The target was a DUF3006 domain-containing protein from Gammaproteobacteria, possibly a single domain of it.

Target sequence: MKFDMSIDDNYASFIDKESGEAVFVESFDNVDFEVRIGTVTDSQEAGIIRAKTSDELNTKLEEVFRKFKGK

Starting nanobody (VHH), numbered sequentially along the chain: QVQLQESGGGLEQAGDSLRLSCAASGLTFSKYRMGWFRQAPGKEREFVAYIRSSSSTTYYTNSVKGRFTISRDNAKNTVYLQMNSLKPEDTAVYYCARPDPSGRARDPASIKYWGQGTQVTVSS

In silico complex, binder last:
């Protein structure tokens, strides 16, 4: 799954249609980004990412997703 | 069979305080983020406050920051809204809400379940 969220977005969804895996990201202040991982009908909190750039945000999203799948 | 039931609304004077409660049933409450919305006469429902499932993070609309506090008690399956320094513009029906897992918490269209509402009226 590839992540391409902009630091200026308040919300993004990343859904793998084949596996049904989904990542949802919401921010109220564009500094802290709340991450939820699961499916479109059932997801759990996967932590908060703090990022100042889109590259940092997407790198951290990849790390959070990898750790979630490894568990 | 998810049910959300608000209580605690009433008639208050400006400057007073009031605490709303929302009892939830038919769900594993501690798993879900929760919010409060309100609808003033002639207006659309608007976001008021949001709390994560873990109770660690809250957000508020700008007009209530510093006056309202959202909290939750997962053992009682209840979310609260403490409203201090009430103003006439806070007059509305207040709704407890559970956002859709895939939705934006601030968007009424992304709310999976609504309570029936409780009226708060603030006189000047």

Every structure and binding outcome described here was predicted by computer rather than measured.

## Variant 1: Y59W and P101V

Binder Y59 in CDR2 and P101 in CDR3 had no assignable contacts, because the starting design could not be placed reliably on the target. Modelling Y59W with P101V suggested better binding, and this became the baseline, the design to beat.

W59 lay against target F28 and D29. V101 packed against target V40, T41 and D42, with a backbone hydrogen bond to R36. Either change, or both, could have helped.

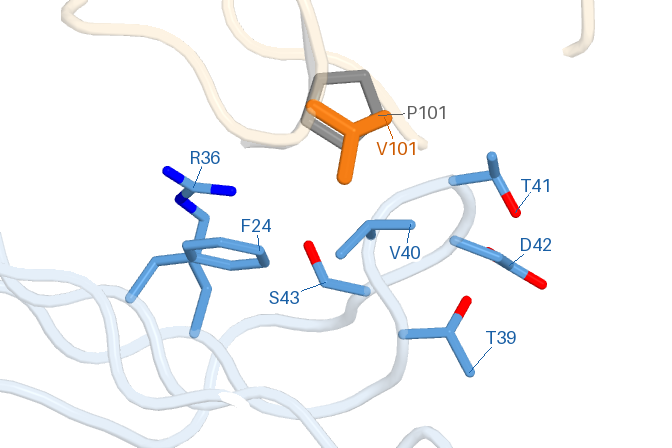
P101V near target R36, V40, T41 and D42, with the old side chain gray, the new one orange and target residues blue. The close-ups each come from a single predicted structure, whose polar contacts are dashed; the text counts only contacts that most of the models share.

## Variant 2: R33A and S53I

Binder R33 in CDR1 formed a salt bridge with target E26 and rested against target R36 despite their like charges. S53 in CDR2 made hydrogen bonds to target E45, including a backbone one. With R33A and S53I, predicted affinity was far lower than the baseline's.

No dependable binding arrangement emerged, and both changes were discarded. Each removed a polar partner for a glutamate, so either might have been responsible.

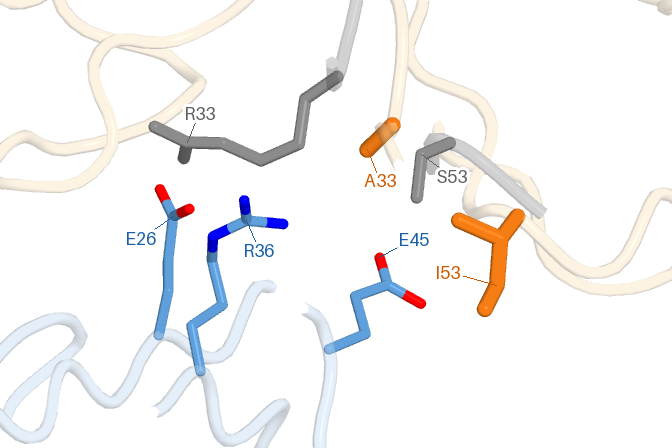
R33A and S53I with target E26, R36 and E45.

## Variant 3: S102D and G103N

In CDR3, S102 made a backbone hydrogen bond to target Y11 and touched F24, while G103 only grazed target Y11, E26 and R36. Swapping in S102D and G103N was predicted to make a much weaker binder, and neither was kept.

The model found no convincing placement. Crowding or added negative charge near target E26 were plausible, untested causes.

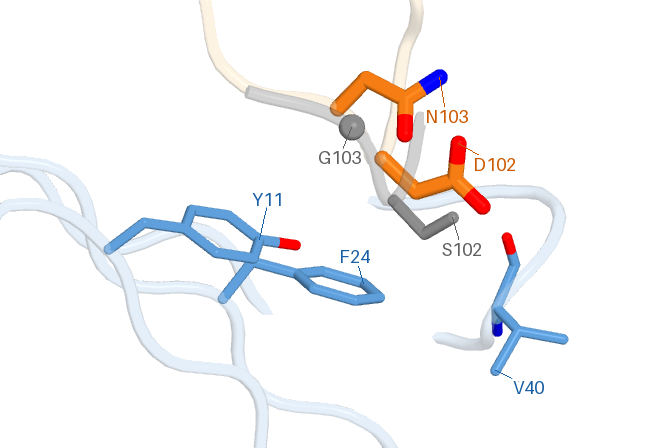
S102D and G103N with target Y11, F24 and V40.

## Variant 4: W59H

Binder W59 lay against target F28 and D29. Modelling W59H suggested better binding, making this the new baseline.

H59 kept the F28 contact and added a hydrogen bond to target E34, while binder R106 gained one to the backbone of target S27. A smaller, polar ring apparently suited both the aromatic and the acidic neighbour.

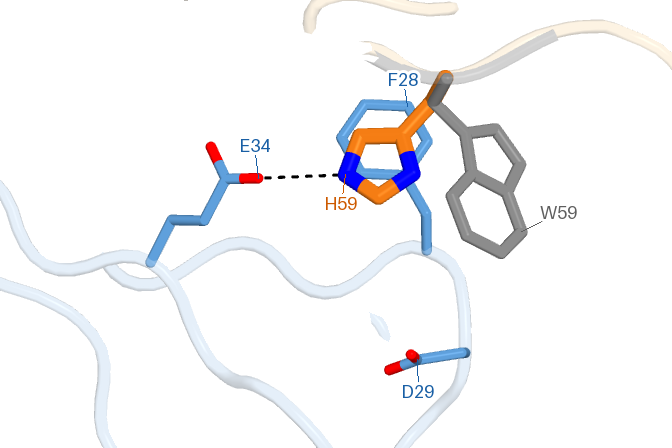
W59H with target F28, D29 and E34.

## Variant 5: Y50F and R106K

Binder Y50 in CDR2 and R106 in CDR3 both touched target F28. Y50 also hydrogen-bonded to target E34, and R106 to the S27 backbone. For Y50F with R106K, computed affinity was lower, so the baseline stood.

Both replacements still touched F28, but both hydrogen bonds disappeared. Phenylalanine lacks tyrosine's hydroxyl, and lysine offers fewer bonding geometries than arginine. Their separate costs were unresolved.

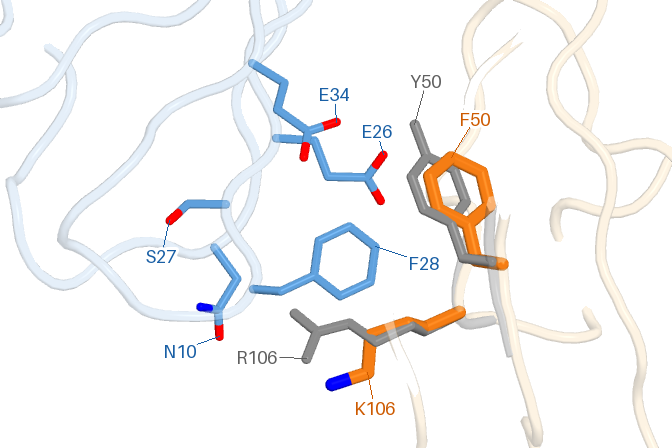
Y50F and R106K with target S27, F28 and E34.

## Variant 6: S102Y

Binder S102 touched target F24 and bonded through its backbone to Y11. Introducing S102Y was expected to leave a far weaker binder, and serine stayed.

Y102 retained both contacts, but hydrogen bonds from binder S54 to target E45 and binder H59 to target E34 were lost. The bulky ring may have shifted the nanobody enough to disturb CDR2.

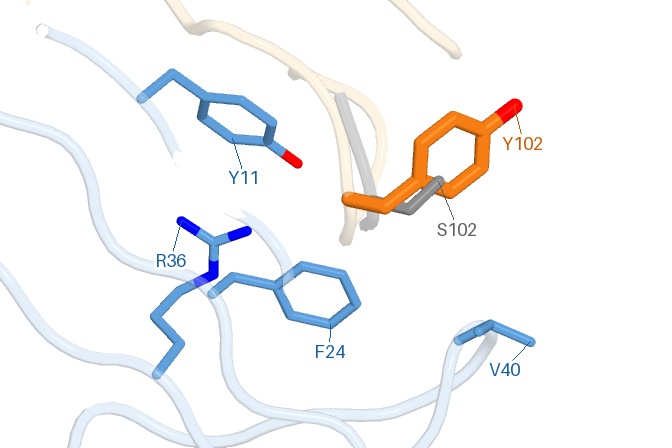
S102Y with target Y11, F24, R36 and V40.

## Variant 7: R106L

Binder R106 leaned on target F28 and hydrogen-bonded to the S27 backbone. Modelling R106L suggested poorer binding, and it was dropped.

Leucine preserved the packing, but its side chain cannot donate a hydrogen bond. Hydrophobic contact alone seemed insufficient here.

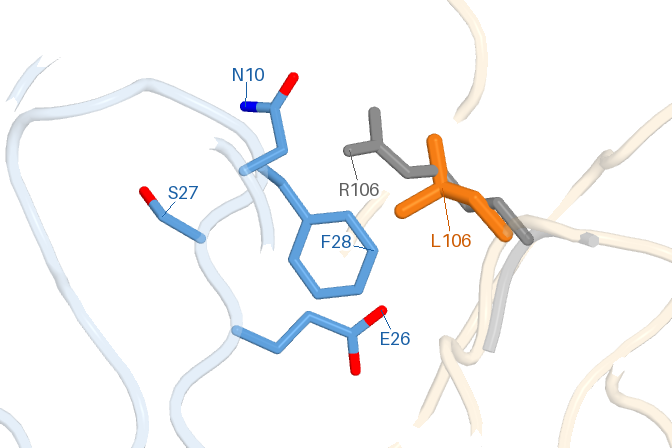
R106L with target S27 and F28.

## Variant 8: V101P

Binder V101 packed against target V40, T41 and D42 and made a backbone hydrogen bond to R36. For the reversion V101P, predicted affinity fell below the baseline's, so valine remained.

Proline kept the hydrogen bond but packed only against T41. Valine's branched side chain probably covered this target loop better, supporting a contribution from P101V in the first variant.

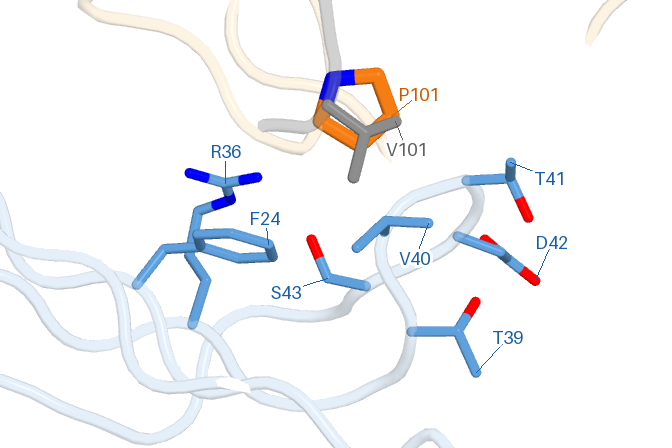
V101P with target R36, V40, T41 and D42.

## Variant 9: R33Q

Binder R33 paired with target E26 and lay against R36. Swapping in R33Q was predicted to give a much weaker binder, and arginine was retained.

Q33 instead made a backbone hydrogen bond with target E45. Binder K31 and Y32 found new contacts, but K31 lost its salt bridge to target D42, and binder S54 its bonds to E45. Losing the E26 charge pair apparently let the interface rearrange.

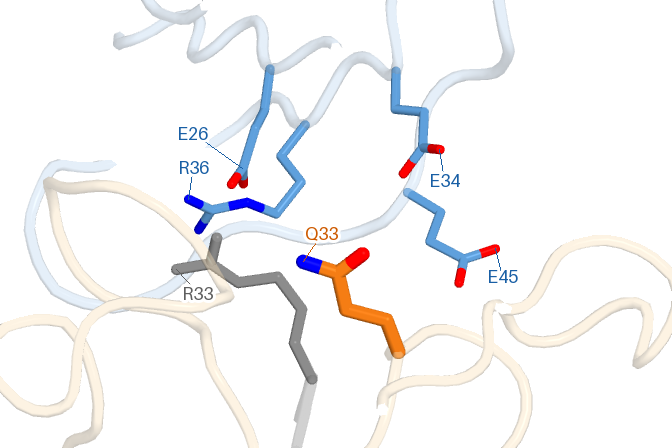
R33Q with target E26, E34, R36 and E45.

## Variant 10: R104G

Binder R104 in CDR3 rested against target Y11. Modelling R104G suggested better binding, and the variant became the baseline.

G104 only brushed target Y11 and E26, but other binder residues gained contacts: F47 against target F28, R106 against N10, and G103 through a backbone hydrogen bond to Y11. Removing the long side chain may have let the loop settle closer.

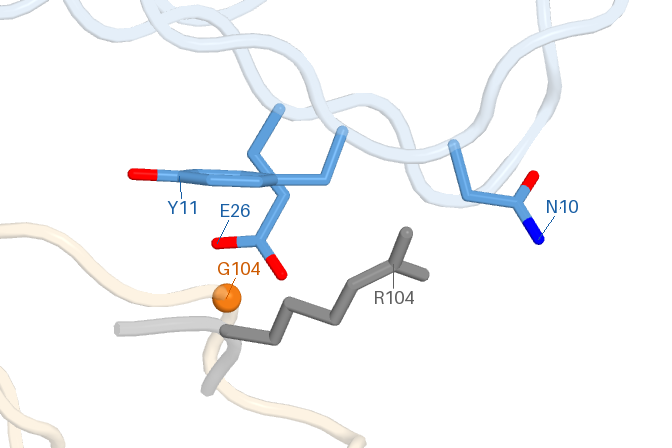
R104G with target N10, Y11 and E26.

## Variant 11: T57A

Binder T57 in CDR2 made only faint contact with target E34 and I48. With T57A, computed affinity was similar to the baseline's, and the change was not adopted.

A57 still grazed E34, and binder S102 gained contact with target V40. Threonine seemed to contribute little in this setting.

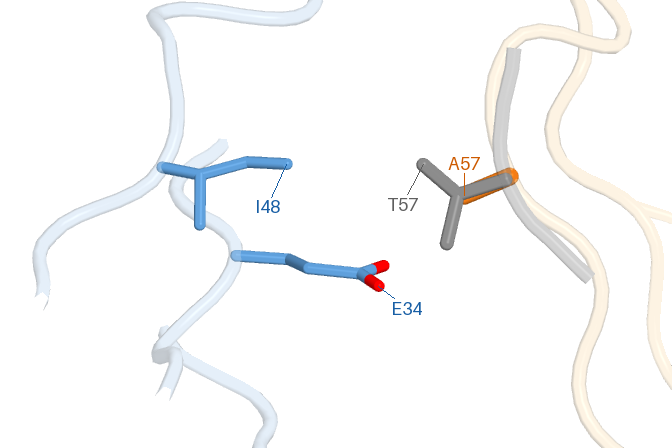
T57A with target E34 and I48.

## Variant 12: R106L

In the current baseline, binder R106 touched target N10 and F28 and hydrogen-bonded to N10 and the S27 backbone. Introducing R106L here was predicted to leave a weaker binder, so arginine stayed.

Leucine kept both packing contacts but neither hydrogen bond, again pointing to the value of arginine's polar tip.

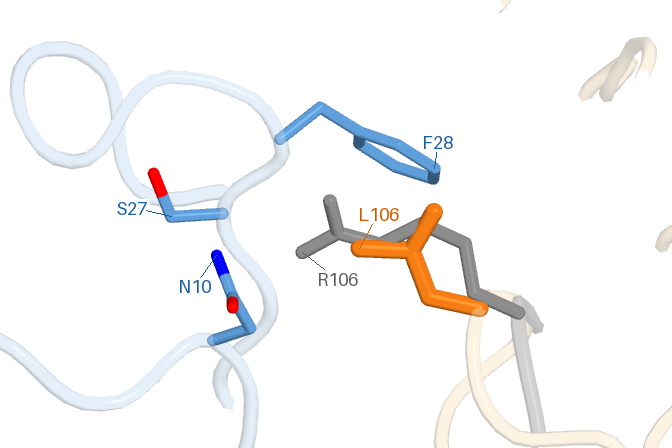
R106L with target N10, S27 and F28.

## Variant 13: R52N

Binder R52 in CDR2 formed salt bridges with target E34 and E45 and packed against both and I48. Modelling R52N suggested better binding, and it was carried forward as the baseline.

N52 hydrogen-bonded to E45, while binder T57 now packed against E34 and hydrogen-bonded to it. The shorter residue may have made room for a closer fit, outweighing the lost salt bridges.

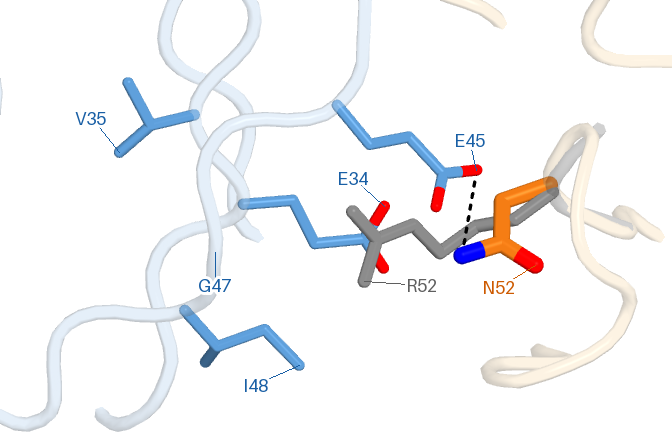
R52N with target E34, E45 and I48.

## Variant 14: G104A

Binder G104 lightly touched target Y11 and E26. For G104A, predicted affinity was about level with the baseline's, and glycine remained.

A104 packed against Y11 without evident benefit. The position apparently tolerated a methyl group, suggesting that small size mattered more than glycine's flexibility.

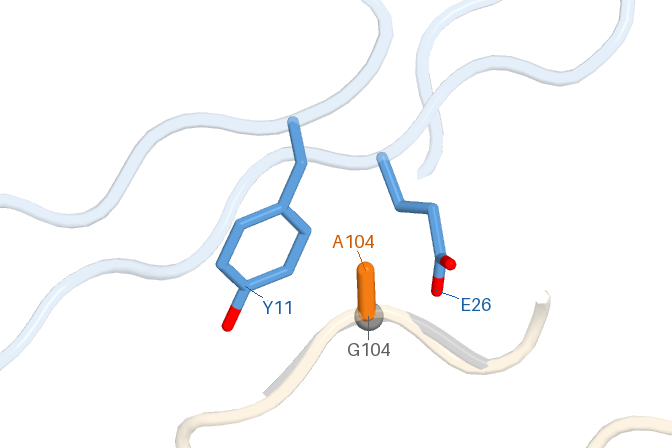
G104A with target Y11 and E26.

## Variant 15: H59I

Binder H59 lay against target F28 and hydrogen-bonded to E34. Swapping in H59I was expected to make a far weaker binder, and it was set aside.

Isoleucine still touched F28 but could not bond to E34, and binder R106 lost its bond to the target S27 backbone. Histidine may have helped position both loops.

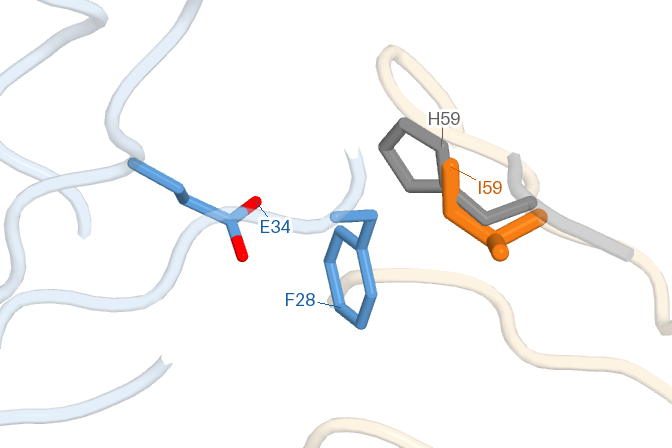
H59I with target F28 and E34.

## Variant 16: H59Q and G104K

Binder H59 contacted target F28 and E34, while G104 skimmed Y11 and E26. Modelling H59Q with G104K suggested poorer binding, leaving the baseline unchanged.

Q59 touched F28 but, although polar, missed the E34 bond. K104 packed against Y11, and hydrogen bonds from binder G103 to target Y11 and binder R106 to target S27 vanished. The losses echoed earlier variants at both positions, so neither change could be singled out.

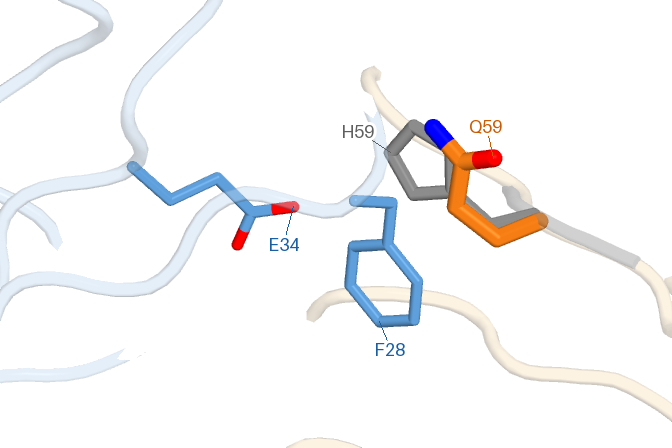
H59Q with target F28 and E34.

## Variant 17: H59M

Binder H59 combined packing on target F28 with a hydrogen bond to E34. With H59M, computed affinity was lower, and histidine stayed.

Methionine kept the packing, but the E34 bond and binder R106's bond to target S27 were lost. These losses matched isoleucine's, so the contacts did not explain why methionine cost less.

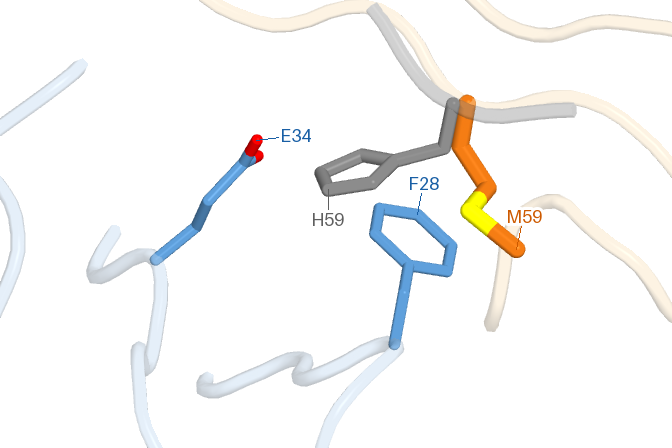
H59M with target F28 and E34.

## Variant 18: R33S

Binder R33 formed its salt bridge with target E26 beside R36. Introducing R33S was predicted to leave a much weaker binder, and it was rejected.

The variant could not be placed reliably. Serine is short and uncharged, and like alanine and glutamine it probably could not replace the pairing with E26.

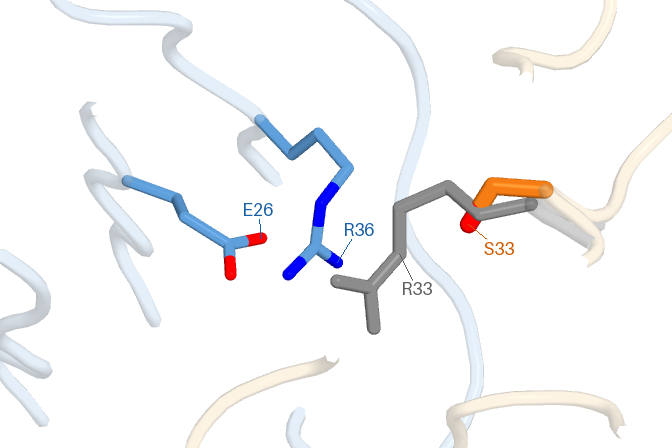
R33S laid onto the earlier design's pose, with target E26 and R36.

## The final design

The best design was variant 13, carrying R52N, Y59H, P101V and R104G. It was predicted to bind far better than the start, with a confidently modelled interface.

Final sequence: QVQLQESGGGLEQAGDSLRLSCAASGLTFSKYRMGWFRQAPGKEREFVAYINSSSSTTHYTNSVKGRFTISRDNAKNTVYLQMNSLKPEDTAVYYCARPDVSGGARDPASIKYWGQGTQVTVSS

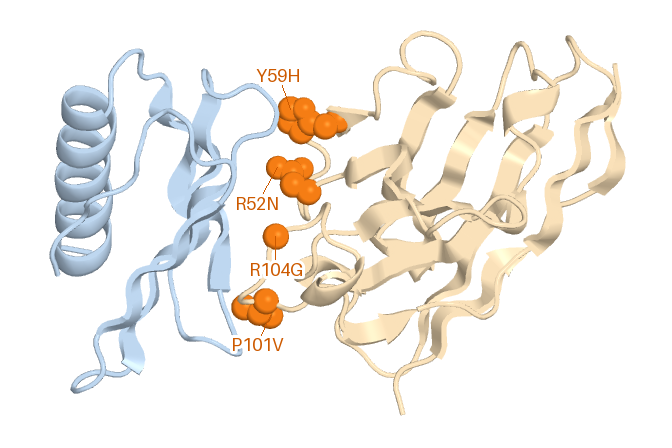
The final complex, with the target pale blue, the binder pale orange and side chains that differ from the start as orange spheres.

## What the target wants

The predictions favored polar partners for the target's acidic residues. Binder R33 paired with E26, and every variant replacing it fared far worse. K31 paired with target D42, while N52, S53 and S54 hydrogen-bonded to target E45. Positive charge was not always preferred, since asparagine outperformed arginine at binder position 52.

Around target F28, the models favored side chains that both pack and hydrogen-bond: binder H59 and Y50 reaching target E34, and R106 reaching the S27 backbone. Y50 was never changed alone, and T57, also bonded to E34, was tested only before it gained that bond.

In CDR3, the predictions favored valine at 101 against the target's V40–D42 loop, followed by small residues: serine at 102, glycine at 103, and glycine or alanine at 104. Backbone hydrogen bonds from this stretch and A105 reached target R36, Y11 and E26. The modelled results argued against bulk at 102 or 104, proline at 101, purely hydrophobic replacements at 59 or 106, and removing the arginine at 33.